# Mutating a nanobody against a Bacillota N-acetyltransferase

The target was an N-acetyltransferase from Bacillota, possibly a single domain of it: MNIVYEENNKRVAAYDGENLIGESKYNEFNDIWAANHTFVEPEYKGKGIAKQMLVTLVDAARQKGKKIRPICPFIKDQFEKNEGWSDVKYSGR

The starting nanobody was: QVQLQESGGGLVQAGGSLRLSCAASGSISDNDPVTWYRQAPGKQREWVATMLAFGNKQYASSVEGRFTLSRDNAKNTVYLQMNSLKPEDTAVYYCNLLTDDGSYWGQGTQVTVSS

Here is the predicted structure of the unmutated complex.
């Protein structure tokens, strides 16, 4: 299983072999990544894949000097629980 | 509740190596990311590297090729092997464990690289 930041697709993707089994997508506006979609195939839930994709997205945003606006419910919840991401959280509305 | 303890820091000359350890008081799930941060005096905390599940590892561009993550599940420990150290690597190094219940931080270990 492999979790990959795909810049051209504006997402982090999870693969089981060749099969796409999850993704976390964002829309980019200037220096803001609006993180609005997180999906994991039902049979792959409970394995921490959504969290792994989110950490990968956060790390990519750091490397590119971007801020994340959490929009989807999963990502909003995770940002509330992890003060370690305050450096990449977009503080506006 | 999990407690984390960093160790392995110290004083080293430029070009040298150190291995940091982040030891947890209980089992670490492979699904719980472990992240190394560092903070130099007067600077903001900087992301260094993240250990993910399934053999996935991410590194900041400033350390890629020089630092290597590994883990020993029997010891509930994640390691950061730091090679080719530079004076700019001088900082307190912290590990963070992100669980479903929240995030946990260690107390930090000092790394000082002299020229």
């Amino acid at each position: 299983m492999n979790i990959v930041y795909e810049e051209n697709n504006k997402r982090v993707a999870a693969y089981d072999g060749e099969n796409l089994i999850g993704e976390s997508k964002y829309n980019e506006f200037n220096d803001i990544w609006a993180a609005n979609h997180t999906f994991v195939e039902p049979e792959y839930k409970g394995k921490g894949i959504a969290k792994q994709m989110l950490v990968t997205l956060v790390d990519a945003a750091r490397q590119k000097g971007k801020k994340i606006r959490p929009i989807c419910p999963f990502i909003k919840d995770q940002f509330e629980k992890n003060e370690g991401w305050s450096d990449v959280k977009y503080s506006g509305r | 509740q999990v407690q984390l303890q960093e160790s392995g820091g110290g004083l080293v000359q430029a070009g040298g190596s150190l291995r940091l350890s982040c030891a947890a008081s209980g089992s670490i799930s492979d699904n719980d990311p472990v992240t190394w941060y560092r903070q130099a005096p007067g600077k903001q905390r900087e992301w260094v590297a993240t250990m993910l599940a399934f053999g996935n590892k991410q590194y900041a561009s400033s350390v890629e090729g020089r630092f290597t993550l590994s883990r020993d599940n029997a010891k509930n420990t994640v390691y950061l092997q730091m090679n080719s150290l530079k004076p700019e690597d001088t900082a307190v190094y912290y590990c963070n464990l992100l669980t479903d219940d929240g995030s946990y931080w260690g107390q930090g270990t000092q790394v000082t690289v002299s020229s």

The site centred on a target helix carrying K51, Q52, V55, D59, R62 and Q63. It was flanked by the target's N-terminus, the K47 loop and the stretch from K81 to W85. The nanobody met it with all three CDR loops and the framework residues Y37, W47 and W105.

Residues are numbered sequentially along each chain, without an antibody numbering scheme, and every mutation is in the binder. All structures and outcomes here are model predictions, not experimental results. Each variant was built on the running best and compared with it.

## 1. D100Y

With D100Y, interaction with the target was predicted to be disfavoured. In CDR3, D100 had formed a salt bridge with target K51, whereas the variant could not be placed on the target with confidence. A bulky, neutral ring may have fitted poorly beside the lysine. The starting design stayed the running best.

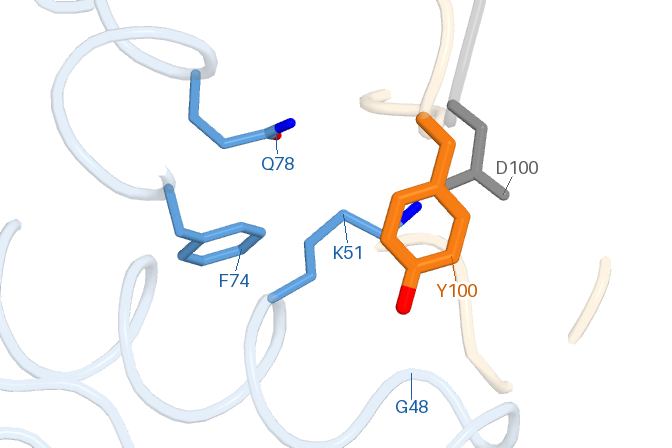
D100Y near target K51, F74 and Q78, with the old side chain in gray, the new one in orange and target residues in blue. Throughout, dashed lines are the polar contacts of just the one model drawn; the description keeps to bonds found in a majority of the models.

## 2. Q58F and S103Q

Q58F with S103Q gave a binder predicted to be looser than the running best. Q58 in CDR2 had only grazed target T56 and D59, and S103 in CDR3 had grazed target K81 and N82. Both replacements added bulk next to polar surface, but with no reliable model of the complex, neither could be singled out. Both were dropped.

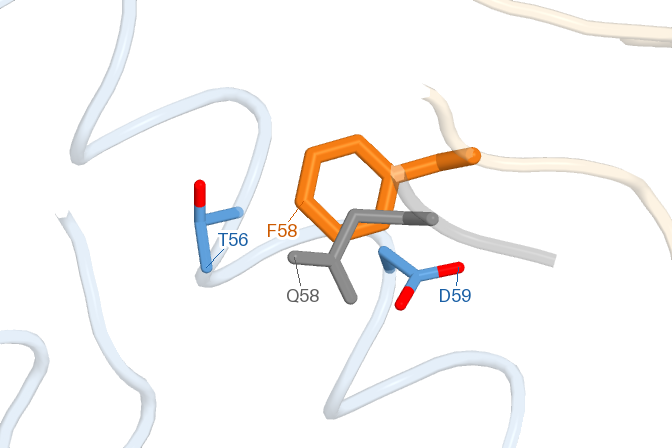
Q58F beside target T56 and D59.

## 3. N31D and L52Y

In predicted binding, N31D and L52Y made the binder inferior to the running best. N31 in CDR1 had hydrogen-bonded to the backbone of target K47, while L52 in CDR2 had rested against target Q52 and V55. The variant's placement was uncertain. Aspartate lacks asparagine's side-chain hydrogen-bond donor, and tyrosine needs more room than leucine, so either could have been responsible. Neither was kept.

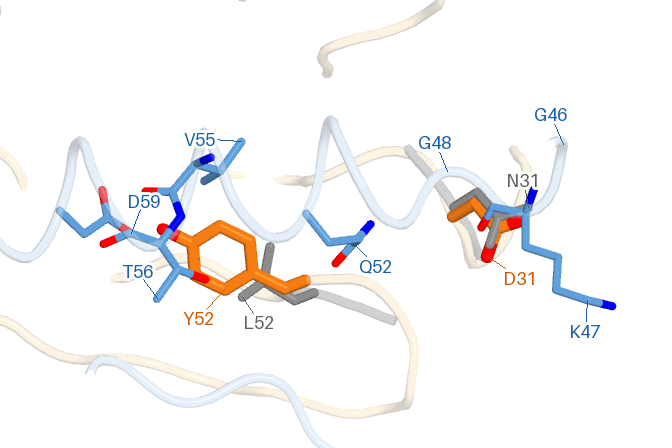
L52Y and N31D laid onto the earlier design's pose, near target K47, G48, Q52 and V55.

## 4. L52I and A53S

Under L52I and A53S, the modelled interaction was disfavoured. Binder L52 had lain on target Q52 and V55, and the backbone of its neighbour A53 had hydrogen-bonded to Q52. No dependable binding geometry emerged for the variant. Isoleucine branches closer to the backbone and serine adds a hydroxyl, small changes that might matter in a snug fit. The pair was discarded.

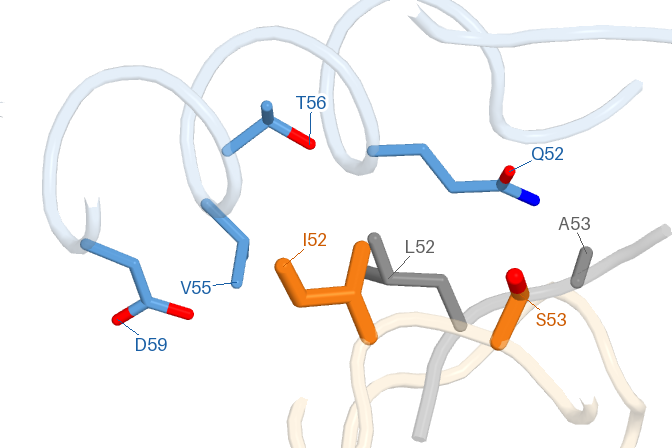
L52I and A53S beside target Q52 and V55.

## 5. D30S and S103G

The binder carrying D30S and S103G was predicted to be tighter than the running best. D30 in CDR1 had brushed target Q52, and S30 made no lasting contact. G103, like the serine, only skimmed target K81 and N82.

Other contacts shifted: binder Y37 moved its hydrogen bond from target R62 to D59, binder W47 gained one to D59, and binder N31 lost its bond to the K47 backbone. The smaller side chains may have let the binder settle differently, though their separate effects were unknown. Both were carried forward.

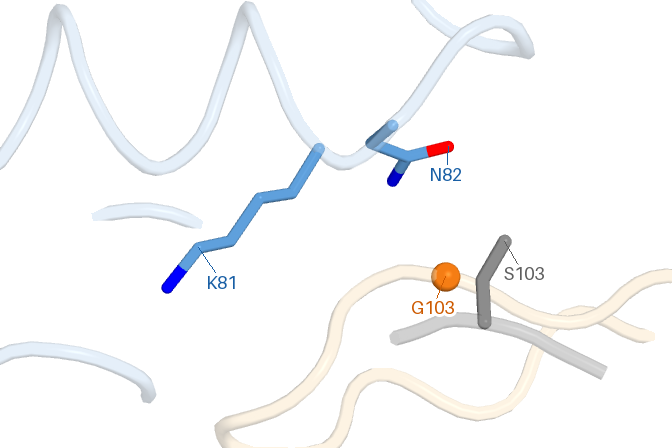
S103G beside target K81 and N82.

## 6. F54W

In terms of expected binding, F54W made the binder superior to the running best. F54 in CDR2 had leaned on target M1, while tryptophan also reached K47 and I49. The larger ring probably covered more of this greasy patch, where even lysine offers a hydrocarbon stem. Binder N31 and Y37 also regained their hydrogen bonds to target K47 and R62. This variant became the running best.

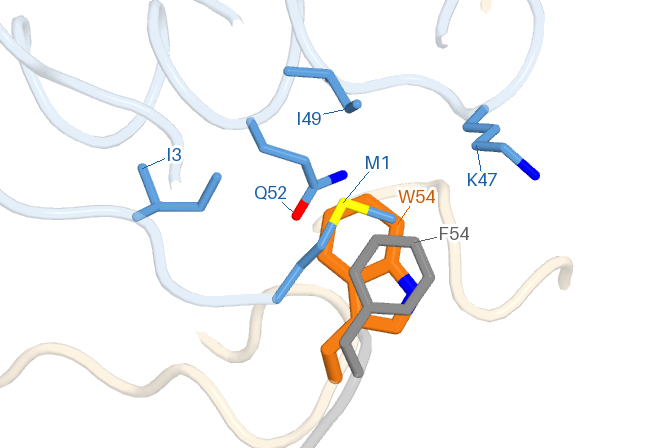
F54W among target M1, I3, K47 and I49.

## 7. Q58N

With Q58N, interaction with the target was predicted to be favoured. In the running best, binder Q58 had hydrogen-bonded to target T56. Asparagine, one carbon shorter, instead bonded to and lay against target D59, suggesting that its amide was well placed to donate to the carboxylate. Binder N31 and W54 lost contacts with target K47, yet the design improved overall and N58 was kept.

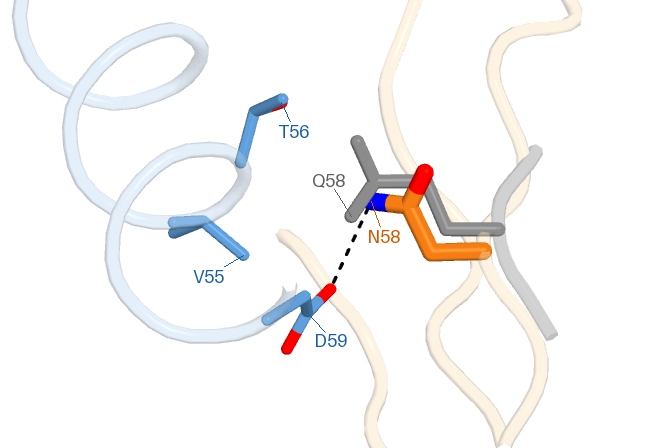
Q58N beside target T56 and D59.

## 8. W54F

W54F left the binder much looser than the running best in the prediction. Binder W54 had by now been nestled against target M1, I3, I49 and Q52, and phenylalanine reached only M1 and I3. Nearby, binder N56 lost its hydrogen bonds to the backbone of target M1 and I3. The reversion suggested that the larger ring both filled the patch and steadied CDR2 against the target's N-terminus. Tryptophan stayed.

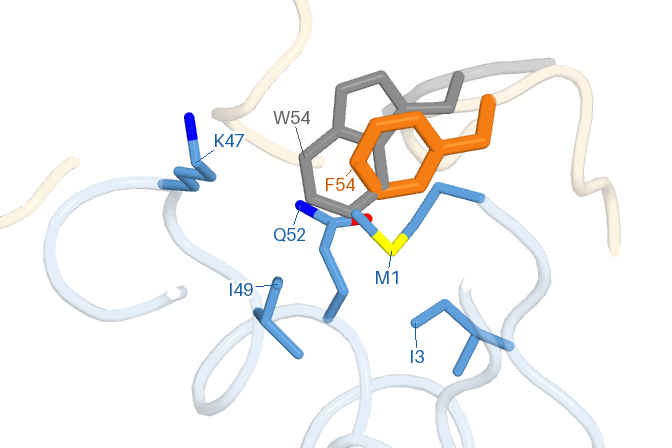
W54F among target M1, I3, I49 and Q52.

## 9. N96L

For modelled binding, N96L made the binder inferior to the running best. Both side chains at this CDR3 position made only glancing contact with target N82, so the local contacts explained little. Elsewhere, binder S61 gained hydrogen bonding to target Q63, but binder R45 lost its salt bridge with target E83 and Y37 left target G84. The cost may have come from disturbing that loop's contacts. N96 was retained.

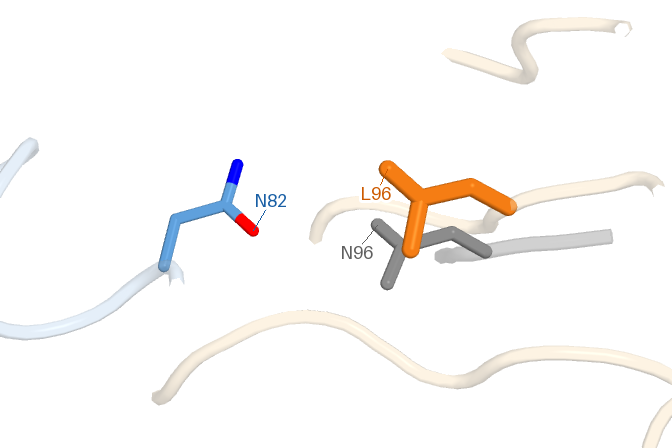
N96L beside target N82.

## 10. N58Y

Under N58Y, interaction with the target was predicted to be strongly disfavoured. Binder N58 had hydrogen-bonded to target D59, and with tyrosine the model found no convincing arrangement of the complex. Tyrosine can also donate a hydrogen bond, but its hydroxyl sits at the end of a rigid ring, probably too far out for this partner. The mutation was rejected.

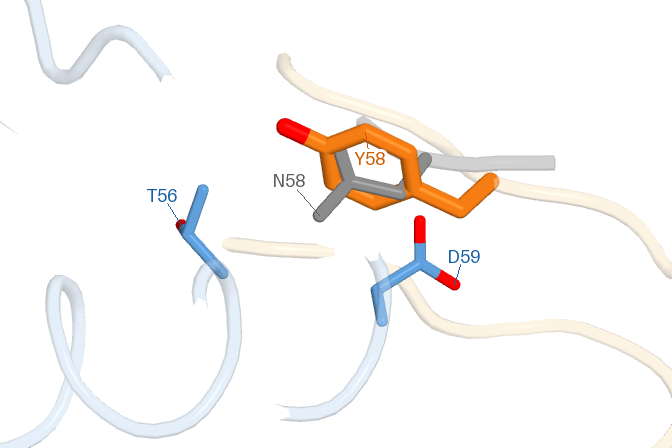
N58Y beside target T56 and D59.

## 11. D32W

The D32W binder was predicted to be on par with the running best. D32 in CDR1 had formed a salt bridge with target K51, which tryptophan merely brushed. The backbone of binder T99 gained a hydrogen bond to the same lysine, and D100 was still present. These partners may have made the bridge dispensable. With no clear gain, D32 stayed.

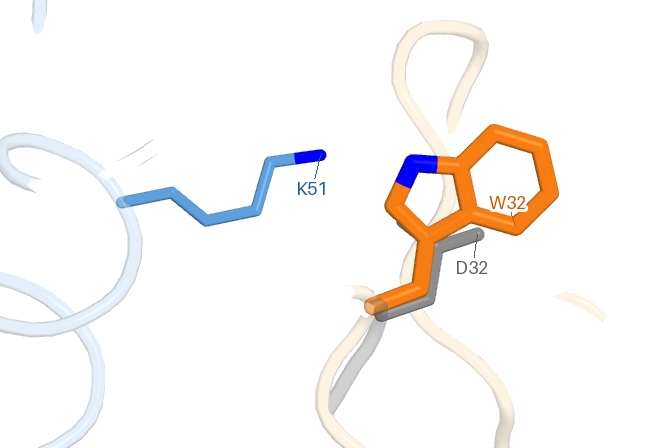
D32W beside target K51.

## 12. T99Q

In predicted binding, T99Q made the binder superior to the running best. Threonine and glutamine at this CDR3 position both made only marginal contact with target K51, and the backbone of binder L98 lost a hydrogen bond to it. The contacts therefore did not explain the gain. Removing threonine's branched side chain might have eased the loop's shape. Q99 was carried forward.

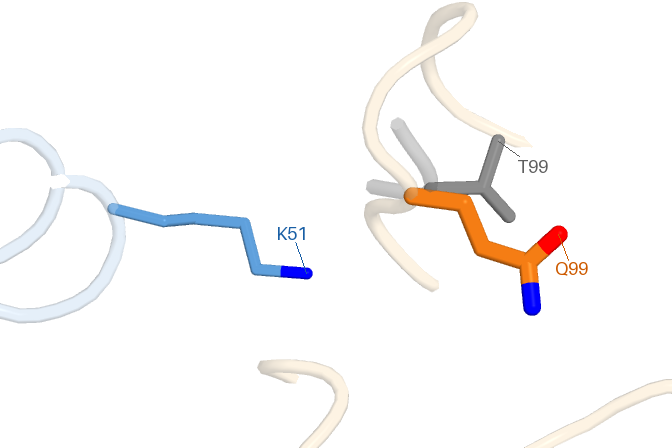
T99Q beside target K51.

## 13. A53L

With A53L, the computed interaction was disfavoured. Leucine kept alanine's backbone hydrogen bond and close contact with target Q52. However, binder W54 lost touch with target I49, and binder N56 lost its bond to the M1 backbone and its contact with N2. The extra bulk probably nudged CDR2 away from the target's N-terminus, outweighing new hydrogen bonds to target E83 and K51. Alanine remained.

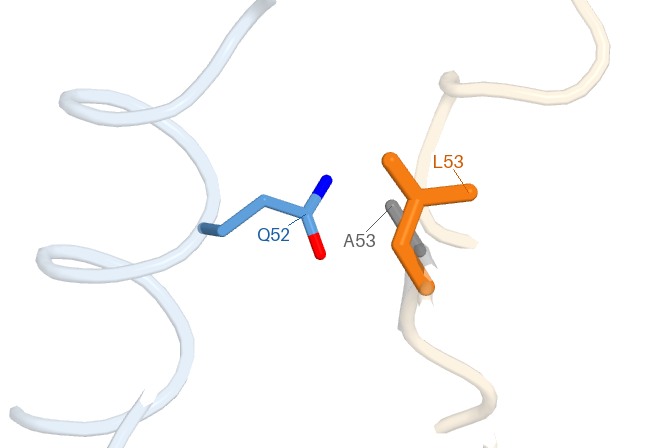
A53L beside target Q52.

## 14. N58L

N58L gave a binder expected to be far looser than the running best. Leucine rested on target T56, and the hydrogen bond from binder N58 to target D59 was gone. Leucine is close to asparagine in size but has no polar group, so this result suggested that the position needed hydrogen bonding as well as compactness. N58 was kept.

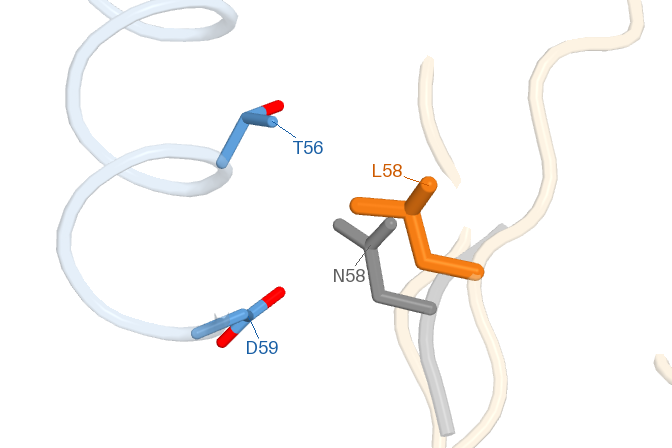
N58L beside target T56 and D59.

## 15. L52D

In terms of modelled binding, L52D made the binder far inferior to the running best. Binder L52 had covered target Q52 and V55, and the variant had no trustworthy placement. Burying a carboxylate against valine would cost it its water without supplying a partner. Since tyrosine and isoleucine had also appeared in losing pairs, leucine's shape may have mattered alongside its hydrophobicity. L52 stayed.

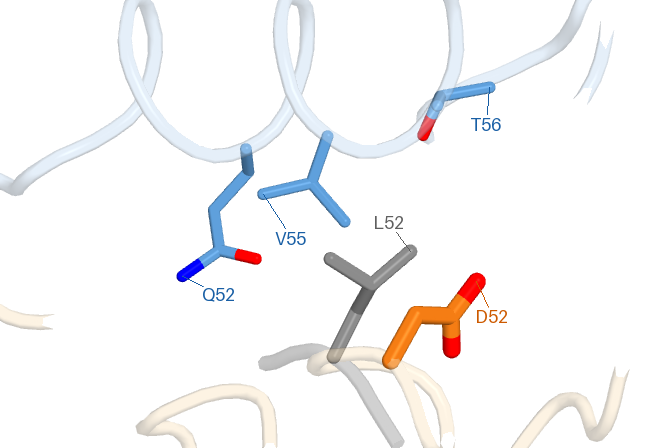
L52D beside target Q52, V55 and T56.

## 16. A53S and N56W

Under A53S and N56W, interaction was predicted to be heavily disfavoured. Binder A53 had sat against target Q52, while N56, also in CDR2, had hydrogen-bonded to the backbone of target M1 and I3. The model could not settle on a bound position. Tryptophan would be unlikely to reproduce those amide bonds, but A53S was never tried alone and could have shared the blame. Both were dropped.

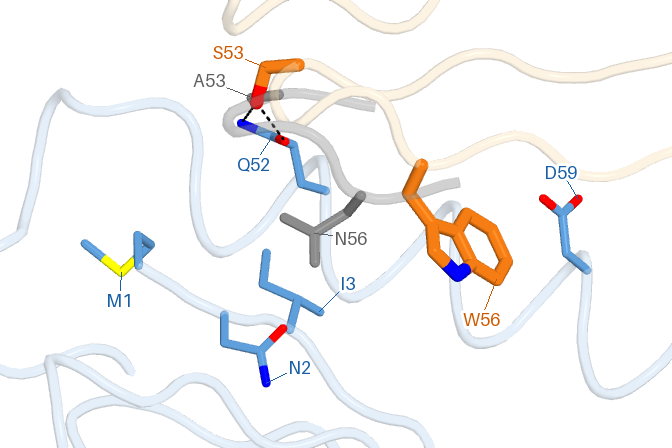
N56W and A53S near target M1, N2, I3 and Q52.

## 17. D100E

With D100E, the binder was predicted to hold about as tightly as the running best. Binder D100's salt bridge with target K51 gave way to light contact with K51, Q78 and K81. That bridge thus appeared nonessential, at least with D32 present. The earlier tyrosine may instead have suffered from its bulk or from removing negative charge near the lysines. Aspartate was retained.

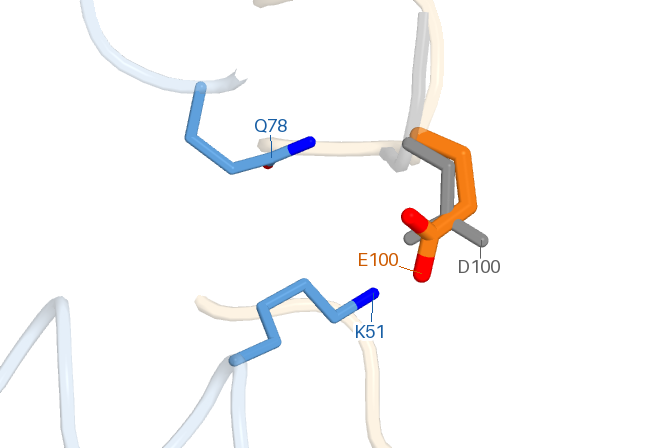
D100E near target K51 and Q78.

## 18. T50V

For predicted binding, T50V made the binder much inferior to the running best. T50 in CDR2 had hydrogen-bonded to target D59, whereas valine only lay against target V55. The two side chains are nearly the same shape, with a methyl replacing the hydroxyl, so the lost hydrogen bond was the likeliest cause. T50 stayed.

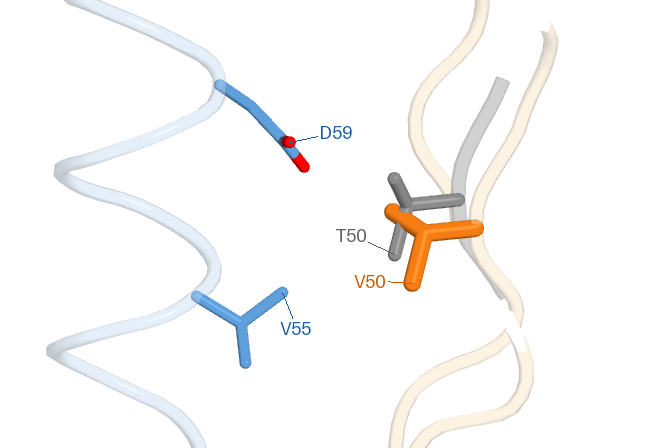
T50V beside target V55 and D59.

## The resulting design

The overall best came from variant 12 and carried D30S, F54W, Q58N, T99Q and S103G: QVQLQESGGGLVQAGGSLRLSCAASGSISSNDPVTWYRQAPGKQREWVATMLAWGNKNYASSVEGRFTLSRDNAKNTVYLQMNSLKPEDTAVYYCNLLQDDGGYWGQGTQVTVSS

It was predicted to bind far better than the starting design, with a confidently modelled interface.

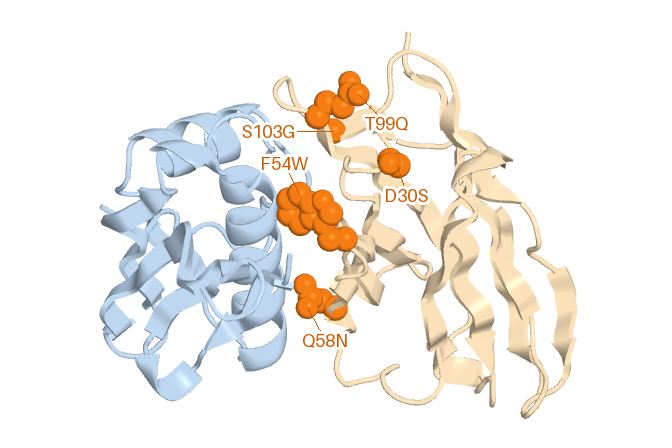
The final complex, with the target in pale blue, the binder in pale orange and side chains differing from the start as orange spheres.

## What this target wants from a binder

The predictions favoured an interface carried largely by CDR2. Target D59 was best served by compact hydrogen-bond donors, binder T50 and N58, with framework W47 alongside. Target V55 and Q52 suited the hydrophobic L52 and the small A53. The patch around target M1, I3 and I49 favoured tryptophan at binder position 54, with N56 bonding to the adjacent target backbone.

Around this core, binder Y37 met target R62, R45 and W105 met E83, and L98 lay against K51, N82 and W85, although these binder positions were never varied. Binder D32 and D100 paired with target K51, but either bridge could be lost singly at little predicted cost. The models also favoured Q99 and the S30 and G103 pair, for less clear reasons.

The changes to avoid, according to the predictions, were nonpolar side chains facing target D59, aromatic rings at binder positions 58 and 100, negative charge at 52, a smaller ring at 54, and leucine at 53 or 96.